# Swapping antibody residues against an Acinetobacter MarR-type protein

The target is an HTH marR-type domain-containing protein from Acinetobacter.

Target sequence: MRCARMFSDEVNTILLPYQLNYSLWQVMFVIQEKQGCTSIEIAEYLNVSKPSIAKRTQILAQLNIVSQVQTEDRRQKKLVLSPSGQKMYLQCAAEIDQFEQQLIQHLNQQEILRSVQVLHQISNALEASKAGTNHE

Starting antibody Fv: VH: EVQLVQSGAEVKKPGESLKISCKGSGYTSLVLIIGWVRQMPGKGLEWMGDIVVDPSIAYYSEKFKVQVTISADKSISTAYLQWSSLKASDTAMYYCARYLPSLKLSLAYWGQGTLVTVSS VL: DIVMTQTPLSLSVTPGQPASISCRSSQSLDVEPFGSGLHWYLQKPGQSPQLLIYEVSKRFEGVPDRFSGSGSGTDFTLKISRVEAEDVGVYYCMQTLTEQYTFGQGTKVEIK

Modelled complex:
Amino acid sequence: MRCARMFSDEVNTILLPYQLNYSLWQVMFVIQEKQGCTSIEIAEYLNVSKPSIAKRTQILAQLNIVSQVQTEDRRQKKLVLSPSGQKMYLQCAAEIDQFEQQLIQHLNQQEILRSVQVLHQISNALEASKAGTNHE
Amino acid sequence: EVQLVQSGAEVKKPGESLKISCKGSGYTSLVLIIGWVRQMPGKGLEWMGDIVVDPSIAYYSEKFKVQVTISADKSISTAYLQWSSLKASDTAMYYCARYLPSLKLSLAYWGQGTLVTVSS
Amino acid sequence: DIVMTQTPLSLSVTPGQPASISCRSSQSLDVEPFGSGLHWYLQKPGQSPQLLIYEVSKRFEGVPDRFSGSGSGTDFTLKISRVEAEDVGVYYCMQTLTEQYTFGQGTKVEIK
Repeated sequence: MRCARMFSDEVNTILLPYQLNYSLWQVMFVIQEKQGCTSIEIAEYLNVSKPSIAKRTQILAQLNIVSQVQTEDRRQKKLVLSPSGQKMYLQCAAEIDQFEQQLIQHLNQQEILRSVQVLHQISNALEASKAGTNHE
Repeated sequence: EVQLVQSGAEVKKPGESLKISCKGSGYTSLVLIIGWVRQMPGKGLEWMGDIVVDPSIAYYSEKFKVQVTISADKSISTAYLQWSSLKASDTAMYYCARYLPSLKLSLAYWGQGTLVTVSS
Repeated sequence: DIVMTQTPLSLSVTPGQPASISCRSSQSLDVEPFGSGLHWYLQKPGQSPQLLIYEVSKRFEGVPDRFSGSGSGTDFTLKISRVEAEDVGVYYCMQTLTEQYTFGQGTKVEIK
């Protein structure tokens, strides 16, 4: 908990010149990773409420970072990064990647890989727990 | 120290191809985004487009989209502006410039310009 | 495309006197609460353009404090509090709000 909060605070410092914060960055990241996606997909990926994603998406649209395109079935609009959003994403991603590398550069690489595997396993267990709880 | 060095002046005939270059050095930013700006003789500035050098993604002004190709070679930090068939109306000074890393994308660092003259 | 209109197109100034250049956009450049993508450049005779002011009012590094920018919505102003001989050239505003970036037509500043 503390580590994640401290990480997000440092990322917010990196993002401040771009008028972004970690919460907005997470939305941009998901849109880029999925090469476009719906608000529902973003909410599921981030495990955040749909109203919260709608608010973040509105802010990103006001900044001209995100735009909408129609999907084939027209019931859901696909969110994509605008050209300005793509330029900004690439600049921010590079700075965040550099910060991440500085954090881990003196750590044992095998311990990092093992930690990632353990965190992935914990996440899968939590997702399975949610699925069981939802059936109650 | 950020520097943008452009290729030298060109004298061409209508119908010839041309590729001019803009090489960057002295970067403190991890991402290089290079814009191209045209200035016709005695006229103002026109944005033509830009490119993120790595991963080589180009964006075009609608006016210039079918007239030029913008490309890059990340291994040498170089952006290019290219015509397949020059017209006399392409006679102009061409600047490259680097954006300030910020939301609003201002052009902070400028090359020296490449004069392109197209005449019969 | 957003049309950027500068006034005046030419300005003749006595050294030491103030100068003011207006830039008007065909639509609002405001992105509330984030400010505007409006920038100012100077092209001195025979030189490449140089950035003076970015994001309406922020001076670029090395730009003297006699240069200031202001404005919002569709109306923006560059002011030079005391014009010096080295300030001669053509001043351009530029908008980067839309994906089609556009410059004003330029304002030529000369010394009387």

All structures and binding effects described here are predicted by computation, and none is measured in a laboratory.

## Round 1: H:P101L

What does leucine do in place of H:Pro101, in CDR-H3? The swap is computed to be neutral, so the starting design remains the incumbent, the best design so far. (H: and L: mark the antibody's heavy and light chains, target residues have no prefix, and each chain is numbered sequentially.)

The proline rests against Tyr18, whereas the leucine meets Gln91. Elsewhere, H:Leu30 picks up Glu95 and H:Leu103 loses Ile65. These gains and losses may simply cancel.

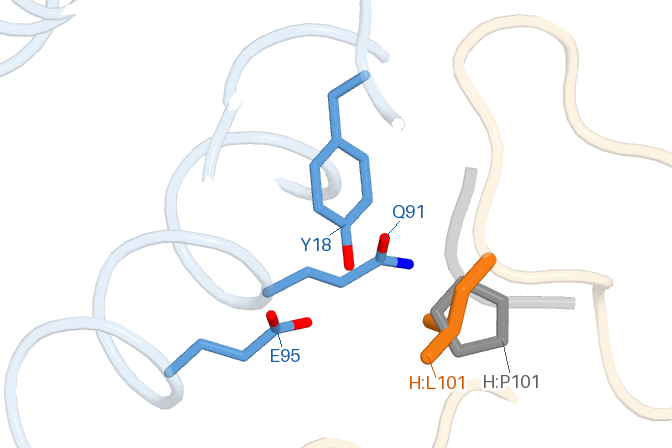
H:P101L with Tyr18, Gln91 and Glu95, showing the old side chain in gray, the new one in orange and target residues in blue. Only one of the repeated predictions is pictured each time, with dashes for its possible hydrogen bonds; only those that persist from model to model count as bonds in the text.

## Round 2: L:G35A+L:E99D

What if L:Gly35 in CDR-L1 becomes alanine while L:Glu99 in CDR-L3 shortens to aspartate? The pair is predicted to improve binding and becomes the incumbent.

The glycine has no steady partner, but the alanine makes a backbone hydrogen bond to Gln19. The aspartate keeps the glutamate's hydrogen bonds to Asn64 and Ser84 and its contact with Pro83, though it no longer packs against Ser84. L:Tyr101 gains a hydrogen bond to Ser84, and H:Leu103 loses Ile65. Alanine may steady its loop, and the shorter acid may fit more neatly, but neither swap can be credited alone.

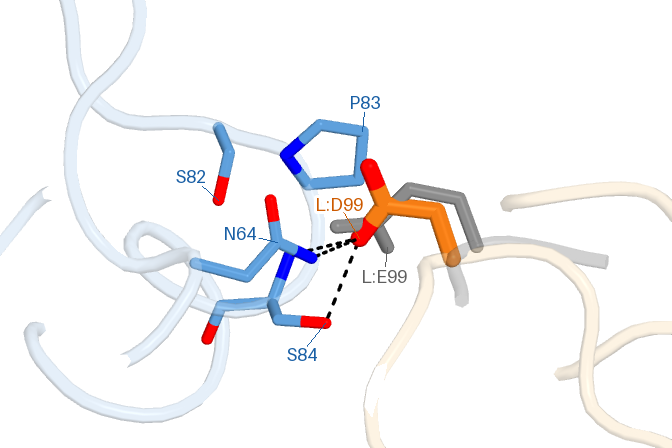
L:E99D with target residues Asn64, Ser82, Pro83 and Ser84.

## Round 3: L:T98N

Does it matter if neighboring L:Thr98 becomes asparagine? Predicted binding hardly moves, and the threonine stays.

Both polar side chains only graze Asn64 and Ser84. The variant also loses the backbone hydrogen bond from L:Leu97 to Asn64, with no evident cost.

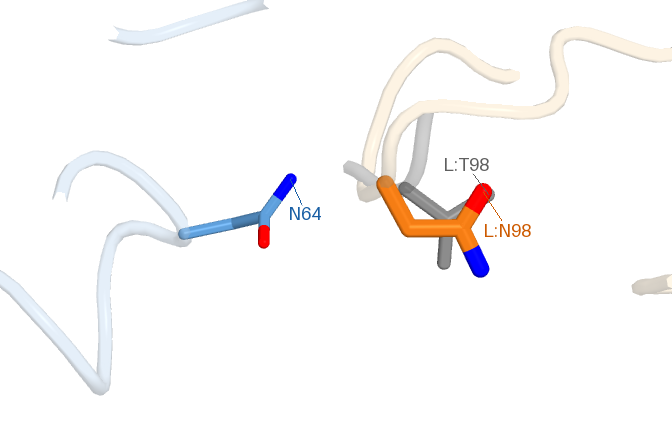
L:T98N beside the target's Asn64.

## Round 4: L:D99V

How does valine fare in place of L:Asp99? It is computed to be strongly unfavorable, and the aspartate is kept.

The aspartate hydrogen bonds to Asn64 and to Ser84, including its backbone. Valine's branched hydrocarbon side chain can make no such bonds, which is the likely reason for the drop. The variant yields no reliable bound structure, however, so its own contacts are unknown.

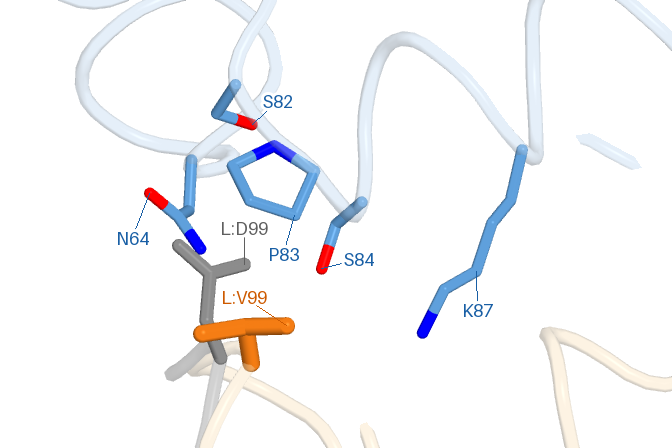
L:D99V laid onto the incumbent's pose, with target residues Asn64, Ser82, Pro83, Ser84 and Lys87.

## Round 5: L:P33G

What happens when L:Pro33 in CDR-L1 gives way to glycine? The swap is predicted to improve binding and is carried forward.

Neither residue holds a steady contact with the target. The visible change is nearby, where L:Val31 settles against Gln62, a contact also seen in the starting design. Proline restricts the backbone and glycine frees it, so the loop may sit more comfortably, though the contacts offer only a hint of this.

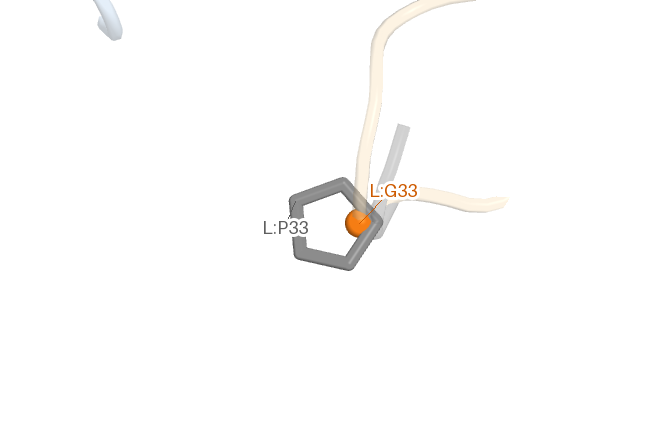
L:P33G, with no target residue close enough to be drawn.

## Round 6: L:G37R

Is there a place for arginine at L:Gly37, further along CDR-L1? Here it is predicted to impair binding, and the incumbent stands.

Unlike the glycine, the arginine reaches the target, hydrogen bonding to the backbone of Leu63 and lying against Met88. Heavy-chain contacts shift too: H:Pro101 gains Met88 and Gln91, and H:Ser102 gains Tyr18. Packing is lost between H:Ile33 and Gln91, H:Asp50 and Lys87, and H:Leu103 and Tyr18. The arginine's own contacts look useful, so the cost may lie in how its surroundings accommodate it.

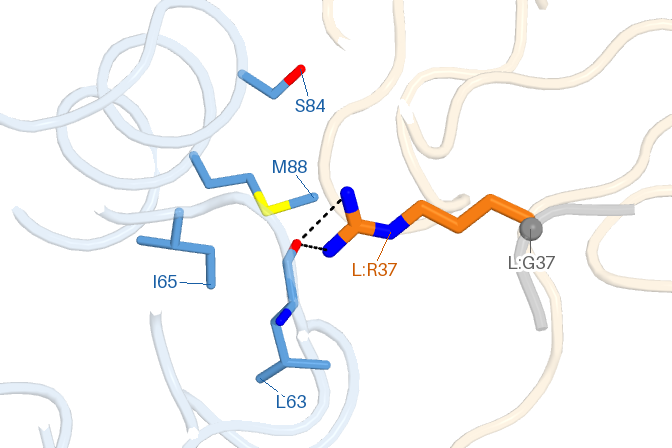
L:G37R with target residues Leu63, Ile65, Ser84 and Met88.

## Round 7: H:K104G

What comes of cutting H:Lys104 in CDR-H3 down to glycine? The swap is computed to be favorable, giving a new incumbent.

The lysine only brushes Leu63, and the glycine has no lasting contact. Around them, H:Ser29 gains a hydrogen bond to Gln91, and H:Pro101 meets Met88 and Gln91. Removing a long, charged, little-used side chain may let the loop settle against the target. The packing lost in round 6 is lost here too, so those losses alone are unlikely to explain that round's result.

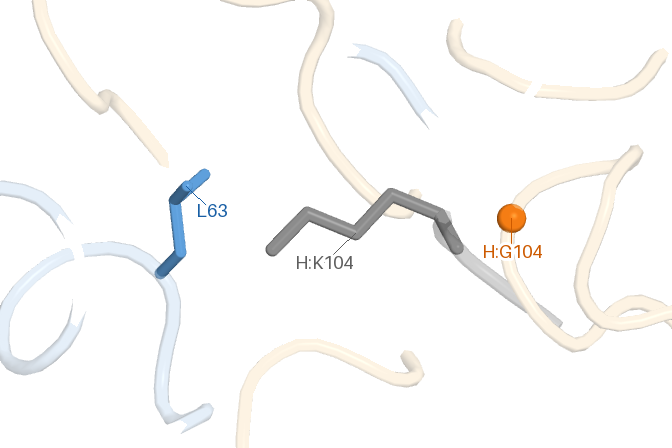
H:K104G beside the target's Leu63.

## Round 8: L:G37R

How does arginine at L:Gly37 fare on this incumbent? This time it is predicted to improve binding, and it is kept.

Where glycine offers no steady contact, the arginine again hydrogen bonds to the Leu63 backbone, now with no contacts shifting elsewhere. Its guanidinium group is a natural donor for a backbone carbonyl. The only sequence difference from round 6 is H:K104G, which suggests that the lysine crowds the arginine or repels its positive charge. A swap's value can depend on a residue in the other chain.

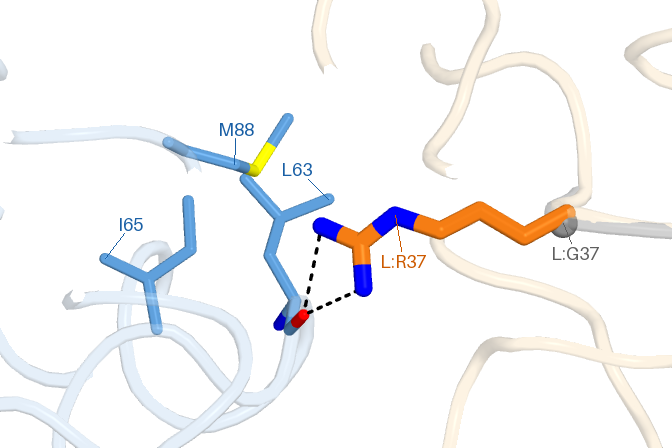
L:G37R with target residues Leu63, Ile65 and Met88.

## Round 9: H:P55K

Does lysine at H:Pro55, in CDR-H2, make a difference? The computed effect is negligible, and the proline stays.

The proline sits at the fringe of Leu90, while the lysine packs against it. That extra contact may be too modest to outweigh the cost of restraining a flexible side chain.

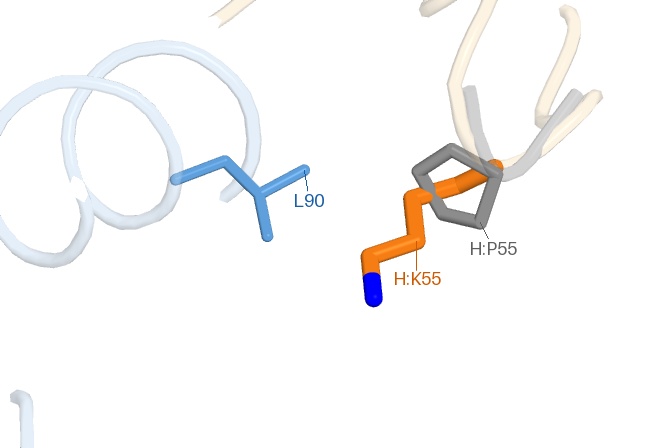
H:P55K beside the target's Leu90.

## Round 10: H:S102L

What about leucine for H:Ser102 in CDR-H3? The swap is computed to be unfavorable and is dropped.

The serine lies against Tyr18, and the leucine keeps that contact while reaching Pro17 as well. The contacts therefore do not explain the decline. One possibility is that a small polar residue suits this part of the loop better than a bulky hydrophobic one.

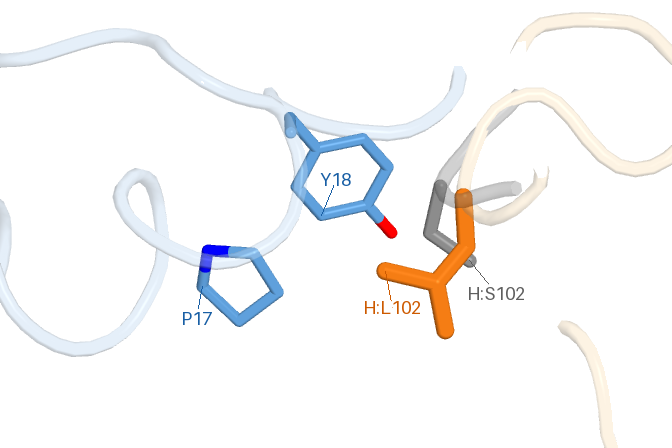
H:S102L with target residues Pro17 and Tyr18.

## Round 11: H:P101I

How does isoleucine compare with H:Pro101? It is predicted to impair binding, so the proline remains.

Both residues touch Tyr18, Met88 and Gln91. The difference appears along the loop, where H:Ser102 gains Pro17 but H:Leu105 loses Ser84 and Met88. Proline may support a loop shape that seats H:Leu105. The starting design lacks those H:Leu105 contacts, which could be why leucine is tolerated in round 1.

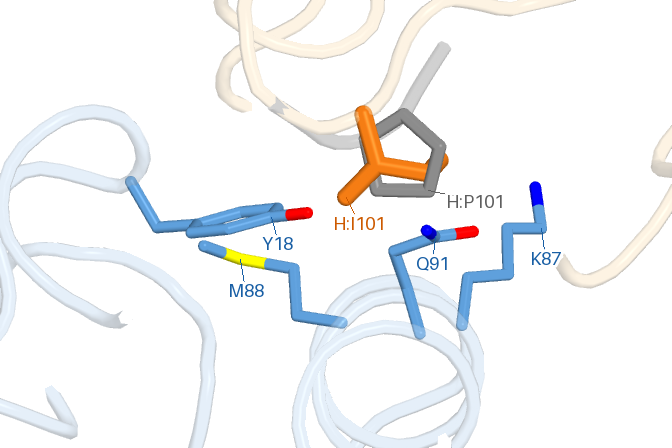
H:P101I with target residues Tyr18, Lys87, Met88 and Gln91.

## Round 12: L:T96Y

What does tyrosine do at L:Thr96 in CDR-L3? The result is computed to be unfavorable, leaving the incumbent in place.

The threonine just reaches Ser84, and the much larger tyrosine finds no steady partner on the target. Meanwhile, CDR-L1 loses the hydrogen bonds from L:Ala35 to Gln19 and from L:Arg37 to Leu63. The ring probably disturbs that neighboring loop.

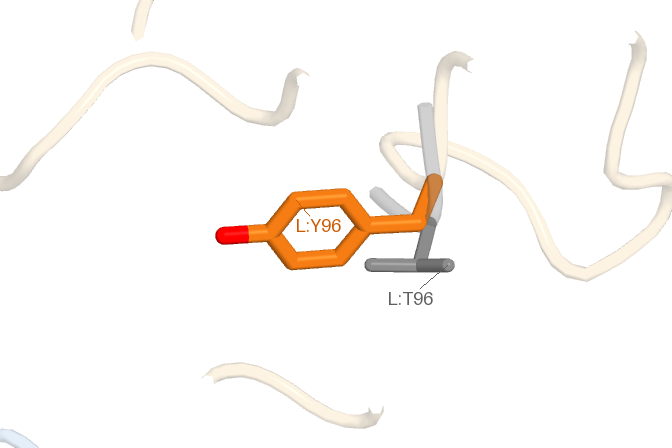
L:T96Y, with no target residue near enough to be shown.

## Round 13: H:S102P+L:A35P

What if prolines replace both H:Ser102 and L:Ala35? Together they are predicted to impair binding, and neither is kept.

H:Pro102 adds Pro17 to the serine's Tyr18 contact, as leucine does in round 10. L:Pro35 touches Gln19 but loses the alanine's backbone hydrogen bond, and L:Glu55 loses its bond to Gln19 too. Proline has no backbone NH and limits loop shape, either of which could matter here. Still, the penalty could come from either swap or both.

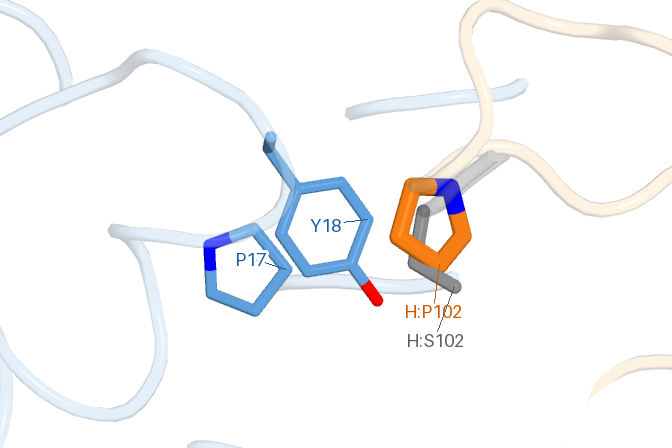
H:S102P with target residues Pro17 and Tyr18.

## Round 14: L:E55Q

What follows when L:Glu55 in CDR-L2 becomes uncharged glutamine? Predicted binding is about the same, and the glutamate stays.

The glutamate hydrogen bonds to Gln19, while the glutamine only skims it. That bond appears dispensable, perhaps because water can satisfy the same groups, so its loss alone is unlikely to explain round 13.

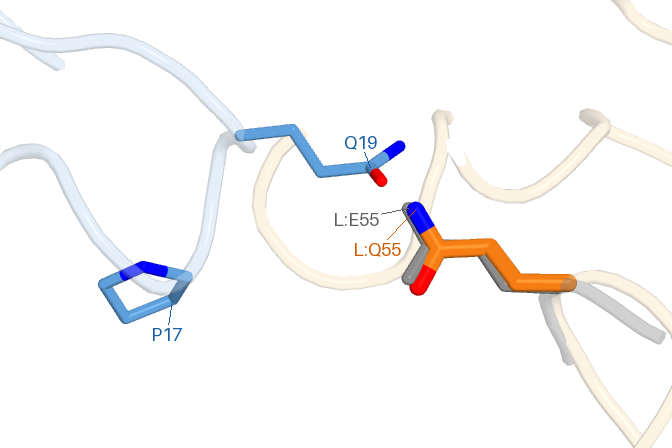
L:E55Q with target residues Pro17 and Gln19.

## Round 15: H:P55L

How does hydrophobic leucine do at H:Pro55? The swap is computed to be neutral and is not adopted.

Like lysine, leucine makes fuller contact with Leu90 than proline does. With such different side chains faring alike, this position seems to contribute little.

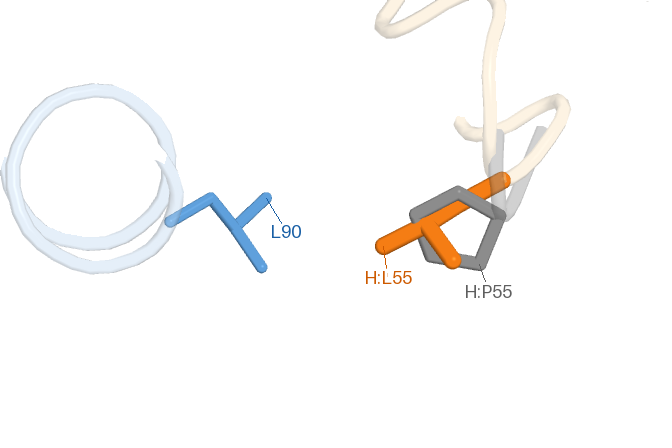
H:P55L beside the target's Leu90.

## Round 16: H:D50S

What happens when serine replaces H:Asp50 in CDR-H2? It is predicted to impair binding severely, and the aspartate is retained.

The aspartate forms a salt bridge with Lys87. Serine still hydrogen bonds to that lysine but cannot balance its charge. With H:Ile33, H:Tyr59 and H:Leu105 gathered around it, Lys87 is probably partly shielded from water, which would make a negative partner especially valuable.

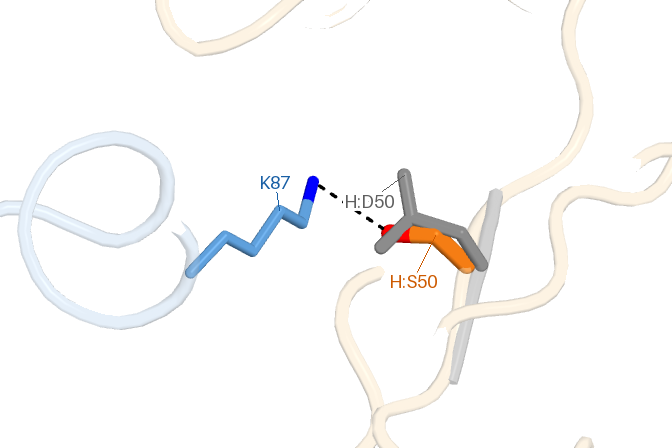
H:D50S beside the target's Lys87.

## The resulting design

The best design in the series is the incumbent from round 8, carrying H:K104G+L:P33G+L:G35A+L:G37R+L:E99D. It is predicted to bind far better than the start, and its interface is modelled with confidence.

Its sequence: VH: EVQLVQSGAEVKKPGESLKISCKGSGYTSLVLIIGWVRQMPGKGLEWMGDIVVDPSIAYYSEKFKVQVTISADKSISTAYLQWSSLKASDTAMYYCARYLPSLGLSLAYWGQGTLVTVSS VL: DIVMTQTPLSLSVTPGQPASISCRSSQSLDVEGFASRLHWYLQKPGQSPQLLIYEVSKRFEGVPDRFSGSGSGTDFTLKISRVEAEDVGVYYCMQTLTDQYTFGQGTKVEIK

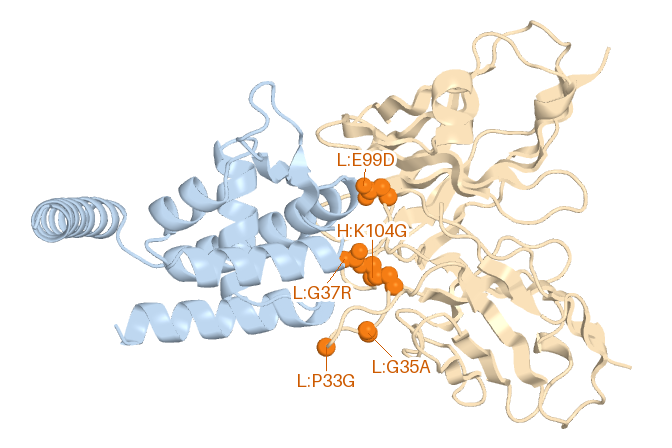
The whole final complex, with the target in pale blue, the antibody in pale orange and side chains that differ from the start as orange spheres.

## What this target wants from a binder

Above all, the predictions favor acidic anchors: H:Asp50 opposite Lys87, and L:Asp99 hydrogen bonding to Asn64 and Ser84. Serine at the first and valine at the second bring the largest computed losses. L:Tyr101 supports the same patch through hydrogen bonds to Ser84 and Lys87.

Around these anchors, the modelled interface uses nonpolar packing. H:Pro101 and H:Leu105 cover Met88, H:Leu30, H:Val31 and H:Val52 follow the helix from Leu90 to Gln98, and L:Val31 and L:Phe34 meet Leu63. The predictions favor proline over isoleucine at H:101, and serine over leucine at H:102.

In CDR-L1, the favored design has a flexible glycine at L:33, an alanine at L:35 whose backbone bonds to Gln19, and an arginine at L:37 that reaches the Leu63 backbone. That arginine is computed to help with glycine at H:104 and to hurt with lysine there.

The predictions argue against a bulky ring at L:96 and against paired prolines at H:102 and L:35, while the swaps tried at H:55, L:55 and L:98 matter little. Touching more of the target does not by itself improve predicted binding, so a new side chain is best judged by what happens to its neighbors as well.